# Mutating an antibody Fv against the HicA toxin

The target is the HicA toxin of a toxin-antitoxin system from Clostridia.

Target sequence: MGYTFTWDDIEKICRKLGMKKQGKTAVWKGVGPDGIKRTCVIHAKHKGNIGSGLAQKIATRELGFSSVEEMYNFLKAI

Starting Fv, numbered sequentially along each chain: VH: QVQLQQSGAELVKPGASVKLSCKASGYILDSRPFYWVKQRPGQGLEWIGEIRPKDGKTNFNEKFKSKATLTVDKSSSTAYMQLSSLTSEDSAVYYCTRYADYAYWGQGTLVTVSA VL: DIQMTQSPASLSVSVGETVTITCRASENIDNFVAWYQQKQGKSPQLLVYADDILADGVPSRFSGSGSGTQYSLKINSLQSEDFGSYYCQHLYKTPRTFGGGTKLEIK

All structures and binding effects described here are computed predictions, not experimental findings.

(1) The first design has phenylalanine in place of heavy-chain Tyr102, serine in place of light-chain Asp52 and phenylalanine in place of light-chain Leu91; relative to the starting parent, predicted binding deteriorates sharply. In the parent, Tyr102 rests on target Phe74, Asp52 forms a salt bridge with target Lys20, and Leu91 grazes target Val31. Losing the bridge may matter, but the mutant cannot be placed reliably.

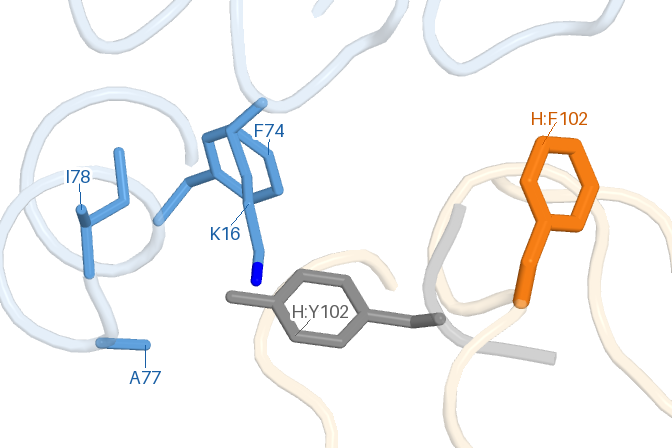
Phenylalanine in place of heavy-chain Tyr102 near target Phe74, with the old side chain gray, the new orange and target residues blue. The close-ups each come from a single predicted structure, whose polar contacts are dashed; the description keeps to bonds found in a majority of the models.

(2) Were the heavy chain to take arginine in place of Tyr27 and tyrosine in place of Ser31, the predicted result would be a large loss of binding. Tyr27 lies against target Asn73, while Ser31 touches target Phe65 and hydrogen-bonds to target Glu70. With no dependable model of the new complex, neither mutation can be singled out.

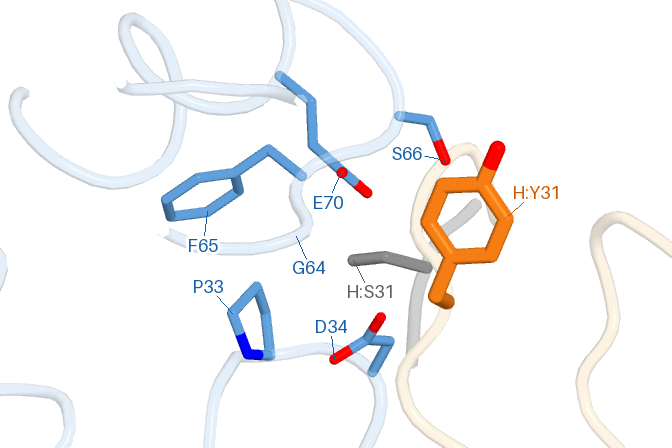
Tyrosine in place of heavy-chain Ser31, overlaid on the parent's pose near target Phe65 and Glu70.

(3) Lysine in place of heavy-chain Ser31 with methionine in place of heavy-chain Asp101 is predicted to roughly preserve affinity. The lysine trades serine's contacts for target Asp34 and Ser66, and methionine packs against target Lys16, Leu17 and Phe74, which aspartate only brushes. Gains and losses may cancel, and the parent stays.

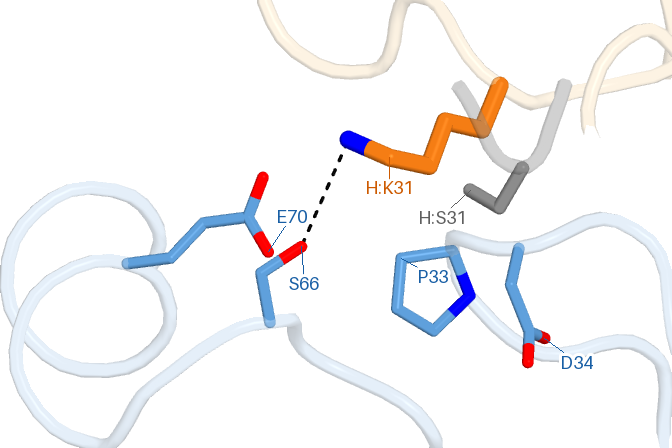
Lysine in place of heavy-chain Ser31 near target Asp34 and Ser66, with the parent overlaid on the new pose.

(4) With threonine in place of heavy-chain Ser31 and serine in place of light-chain Asp52, predicted binding deteriorates greatly. No reliable structure emerges. Design 1 shares the Asp52 mutation, which casts suspicion on removing the charge partner of target Lys20.

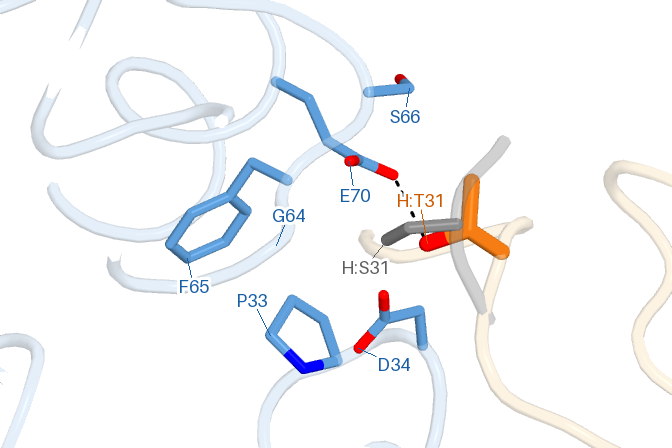
Threonine in place of heavy-chain Ser31 near target Phe65 and Glu70.

(5) Were the binder to take threonine in place of heavy-chain Asp30 and tyrosine in place of light-chain Phe32, binding would be expected to improve. Threonine keeps the backbone hydrogen bond to target Glu70, and tyrosine still covers target Gly30, Val31 and Lys37. Heavy-chain Arg52 loses its salt bridge to target Asp34, so the contacts do not explain the gain. This design becomes the parent.

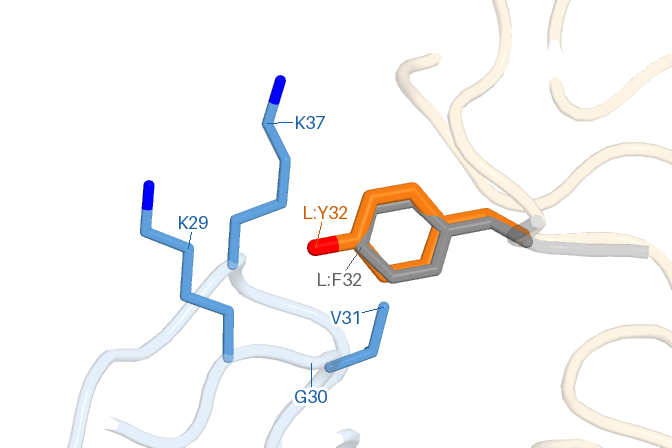
Tyrosine in place of light-chain Phe32 near target Gly30, Val31 and Lys37.

(6) Aspartate in place of heavy-chain Thr30 with serine in place of heavy-chain Arg32 is predicted to leave affinity about the same. Aspartate puts a like charge beside target Glu70, while serine replaces packing against target Pro33 with a hydrogen bond to its backbone. These effects may offset each other, and neither mutation is kept.

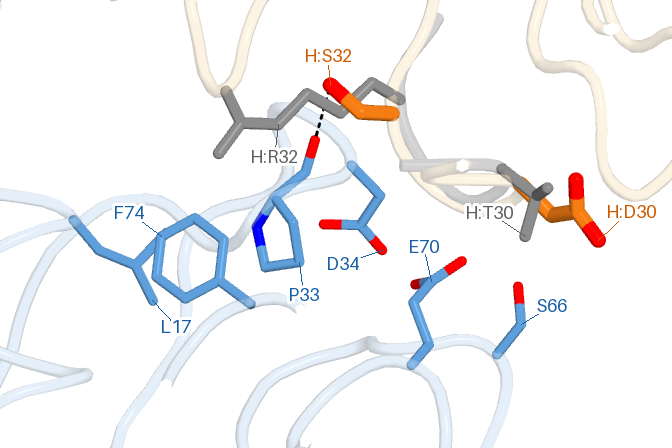
Aspartate and serine in place of heavy-chain Thr30 and Arg32 near target Glu70 and Pro33.

(7) This design has serine in place of heavy-chain Arg32, phenylalanine in place of heavy-chain Tyr102 and lysine in place of light-chain Ile53; predicted binding improves. Their respective contacts with target Pro33, with Lys16 and Phe74, and with Gly18 all loosen or vanish, leaving the improvement unexplained. All three mutations carry forward.

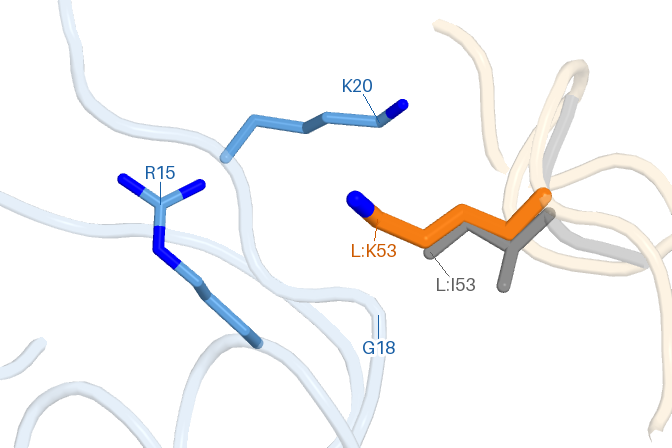
Lysine in place of light-chain Ile53 near target Arg15 and Gly18.

(8) Alanine in place of heavy-chain Ser32 and serine in place of light-chain Tyr49 would bring a large predicted loss of binding. Position 32 skims target Pro33 either way. Tyr49, a framework residue, hydrogen-bonds to the backbone of target Lys16 and covers target Gly18; serine, probably too short, does neither. The light-chain Asp52 salt bridge also disappears, and the parent stands.

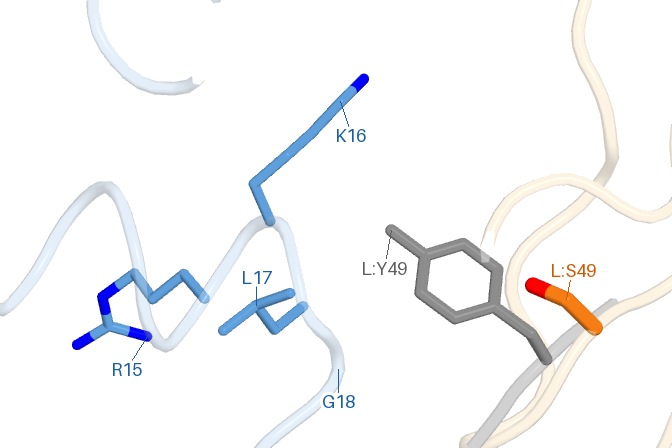
Serine in place of light-chain Tyr49 near target Lys16 and Gly18.

(9) Glutamine in place of heavy-chain Ala100 with proline in place of heavy-chain Asp101 is predicted to enhance affinity. Glutamine gives up a faint contact with target Pro33, while proline packs against target Lys16 and Phe74. A nonpolar ring plausibly suits Phe74 better than a carboxylate that hardly reaches it, although the two mutations are not separated. Both are kept.

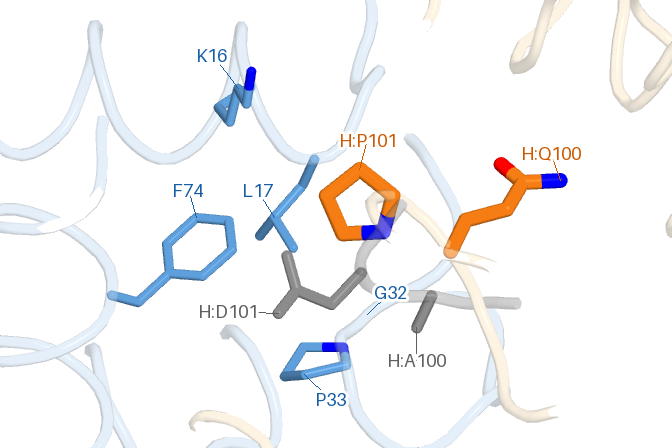
Glutamine and proline in place of heavy-chain Ala100 and Asp101 near target Lys16, Pro33 and Phe74.

(10) With alanine in place of heavy-chain Arg52 and tryptophan in place of light-chain Asp52, predicted binding deteriorates. Alanine loses only glancing contacts with target Asp34 and Ile36. Tryptophan lies against target Met19 and Lys20 but cannot pair with the lysine's charge. Light-chain Asp51 takes over the bridge, apparently without making up for the losses, and the parent is retained.

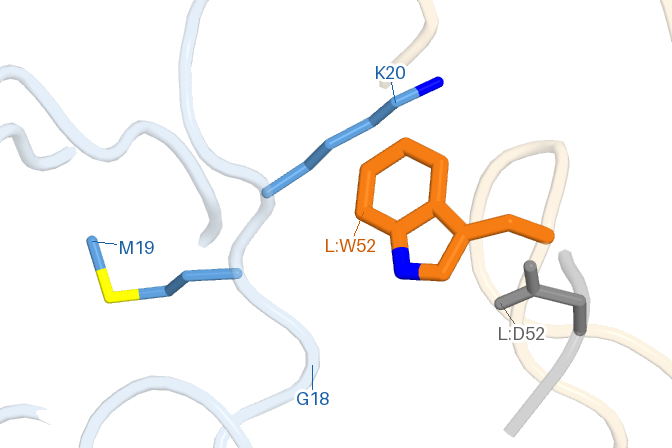
Tryptophan in place of light-chain Asp52 near target Met19 and Lys20.

(11) Were the heavy chain to take tyrosine in place of Ser32, isoleucine in place of Arg52 and tryptophan in place of Tyr99, predicted binding would fall steeply. Tyrosine settles on target Pro33, isoleucine grazes target Asp34, and tryptophan keeps its predecessor's contacts. However, heavy-chain Ile28 leaves target Asn73 and Phe74, suggesting that added bulk displaces its loop. The design is dropped.

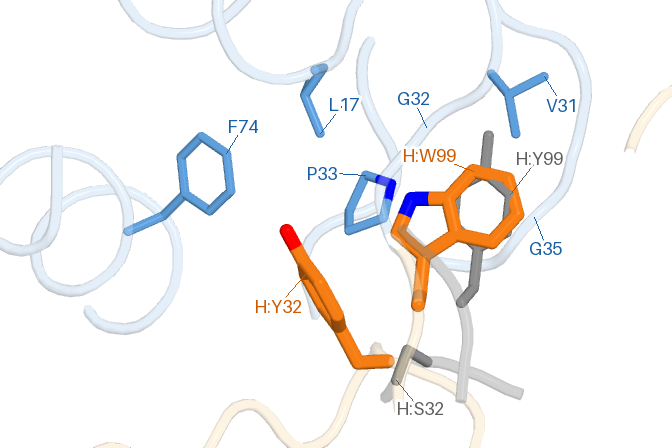
Tyrosine and tryptophan in place of heavy-chain Ser32 and Tyr99 near target Val31, Pro33 and Gly35.

(12) Tryptophan in place of heavy-chain Ile28 with threonine in place of light-chain Arg96 is predicted to reduce affinity greatly. Ile28 packs against target Asn73 and Phe74, and Arg96 hydrogen-bonds to the backbone of target Gly35. Neither replacement holds a stable contact, so either loss could be responsible. The parent stays.

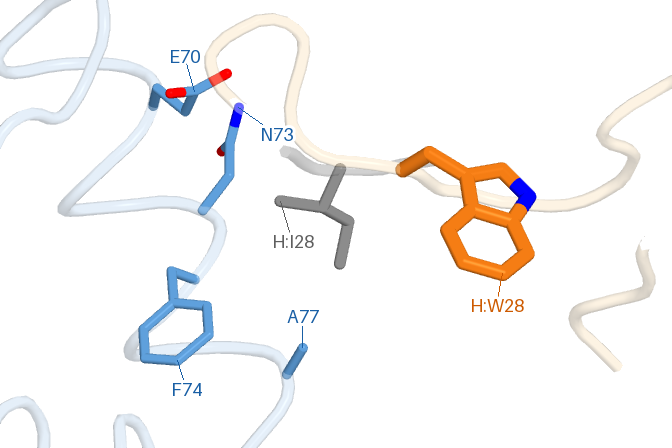
Tryptophan in place of heavy-chain Ile28 near target Asn73 and Phe74.

(13) This design has glutamate in place of heavy-chain Arg52, leucine in place of light-chain Tyr32 and arginine in place of light-chain Tyr92; predicted binding deteriorates. Glutamate scarcely meets the target. Both tyrosines lie against target Lys37, whereas leucine reaches only target Val31 and arginine brings a like charge near that lysine. Lost packing and repulsion probably contribute, and nothing is kept.

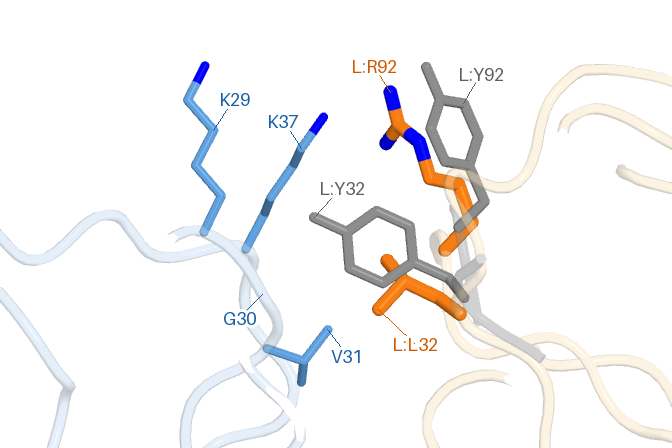
Leucine and arginine in place of light-chain Tyr32 and Tyr92 near target Val31 and Lys37.

(14) Were the light chain to take tryptophan in place of Lys53 and histidine in place of Arg96, a large loss of binding would be expected. Tryptophan gains packing against target Gly18, but the shorter histidine loses the hydrogen bond to target Gly35. Together with design 12, this suggests that arginine's reach matters, though neither isolates it. The parent is unchanged.

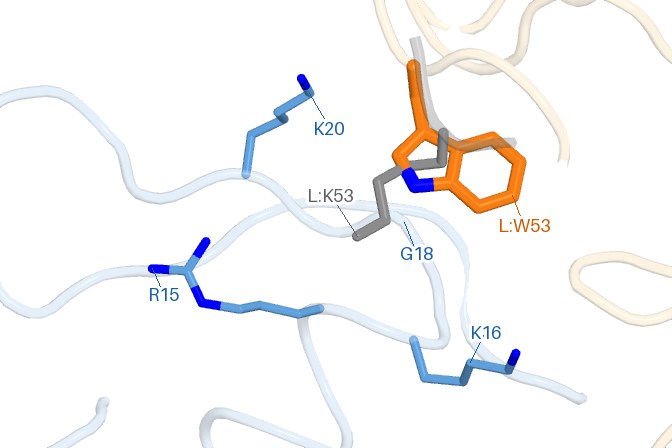
Tryptophan in place of light-chain Lys53 near target Arg15 and Gly18.

(15) Tyrosine in place of heavy-chain Phe34 with proline in place of heavy-chain Tyr99 is predicted to enhance affinity. Position 34 has no lasting target contact before or after, and proline abandons packing against target Val31, Pro33 and Gly35. The contacts do not account for the gain, though proline may stiffen the loop. Both mutations carry forward.

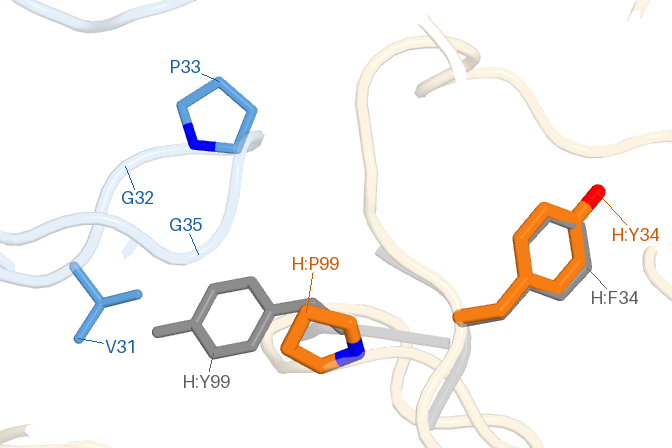
Tyrosine and proline in place of heavy-chain Phe34 and Tyr99 near target Val31, Pro33 and Gly35.

(16) With glycine in place of heavy-chain Ala103 and histidine in place of light-chain Asn31, predicted binding improves. Neither old residue engages the target, and of the new ones only histidine brushes it, at Lys20. The benefit may be indirect: heavy-chain Gln100 and light-chain Lys53 gain hydrogen bonds to the target backbone at Leu17 and Arg15, respectively. Both mutations are kept.

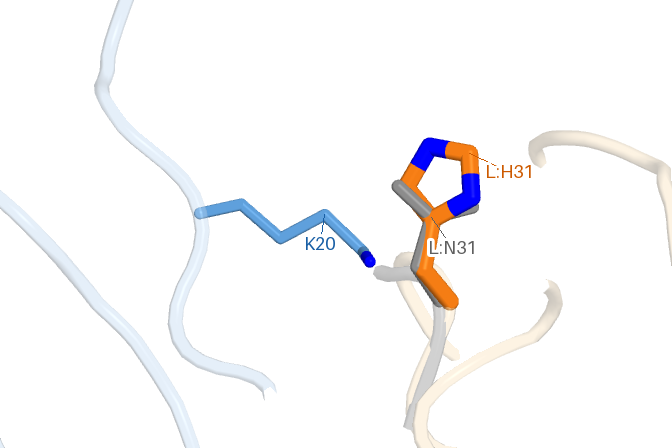
Histidine in place of light-chain Asn31 near target Lys20.

Design 16 is the best overall, combining the mutations of designs 5, 7, 9, 15 and 16. Its interface is confidently modelled, and it is predicted to bind far better than the starting Fv.

Final sequence: VH: QVQLQQSGAELVKPGASVKLSCKASGYILTSSPYYWVKQRPGQGLEWIGEIRPKDGKTNFNEKFKSKATLTVDKSSSTAYMQLSSLTSEDSAVYYCTRPQPFGYWGQGTLVTVSA VL: DIQMTQSPASLSVSVGETVTITCRASENIDHYVAWYQQKQGKSPQLLVYADDKLADGVPSRFSGSGSGTQYSLKINSLQSEDFGSYYCQHLYKTPRTFGGGTKLEIK

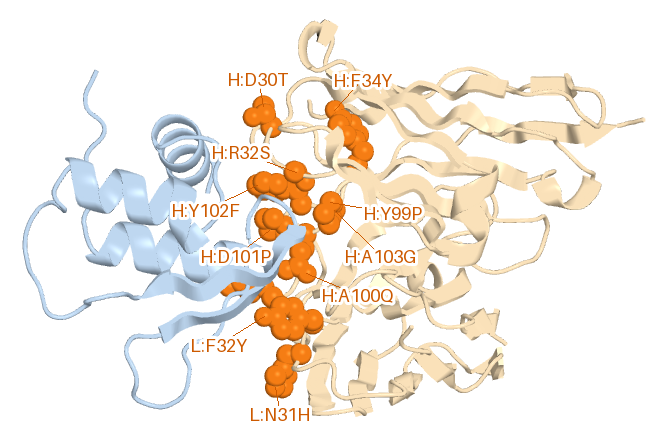
The final complex, with the target pale blue, the binder pale orange and side chains that differ from the start as orange spheres.

On the heavy chain, the predictions favor nonpolar residues around target Phe74, supplied by Ile28, Leu29, Pro101 and Phe102. The small hydroxyl-bearing Thr30 and Ser31 hydrogen-bond to target Glu70, although both positions tolerate some change.

On the light chain, they favor aromatic rings at 32 and 49, over target Gly30 and Gly18, where the absence of a side chain exposes the backbone. They also favor acidic Asp52 and Asp56 opposite target Lys20 and Lys16, and a long hydrogen-bond donor, Arg96, reaching target Gly35.

The predictions disfavor shortening light-chain Tyr49 or Arg96, neutralizing light-chain Asp52, placing positive charge beside target Lys37 and dislodging heavy-chain Ile28. Because every design combines mutations, each of these preferences remains an inference.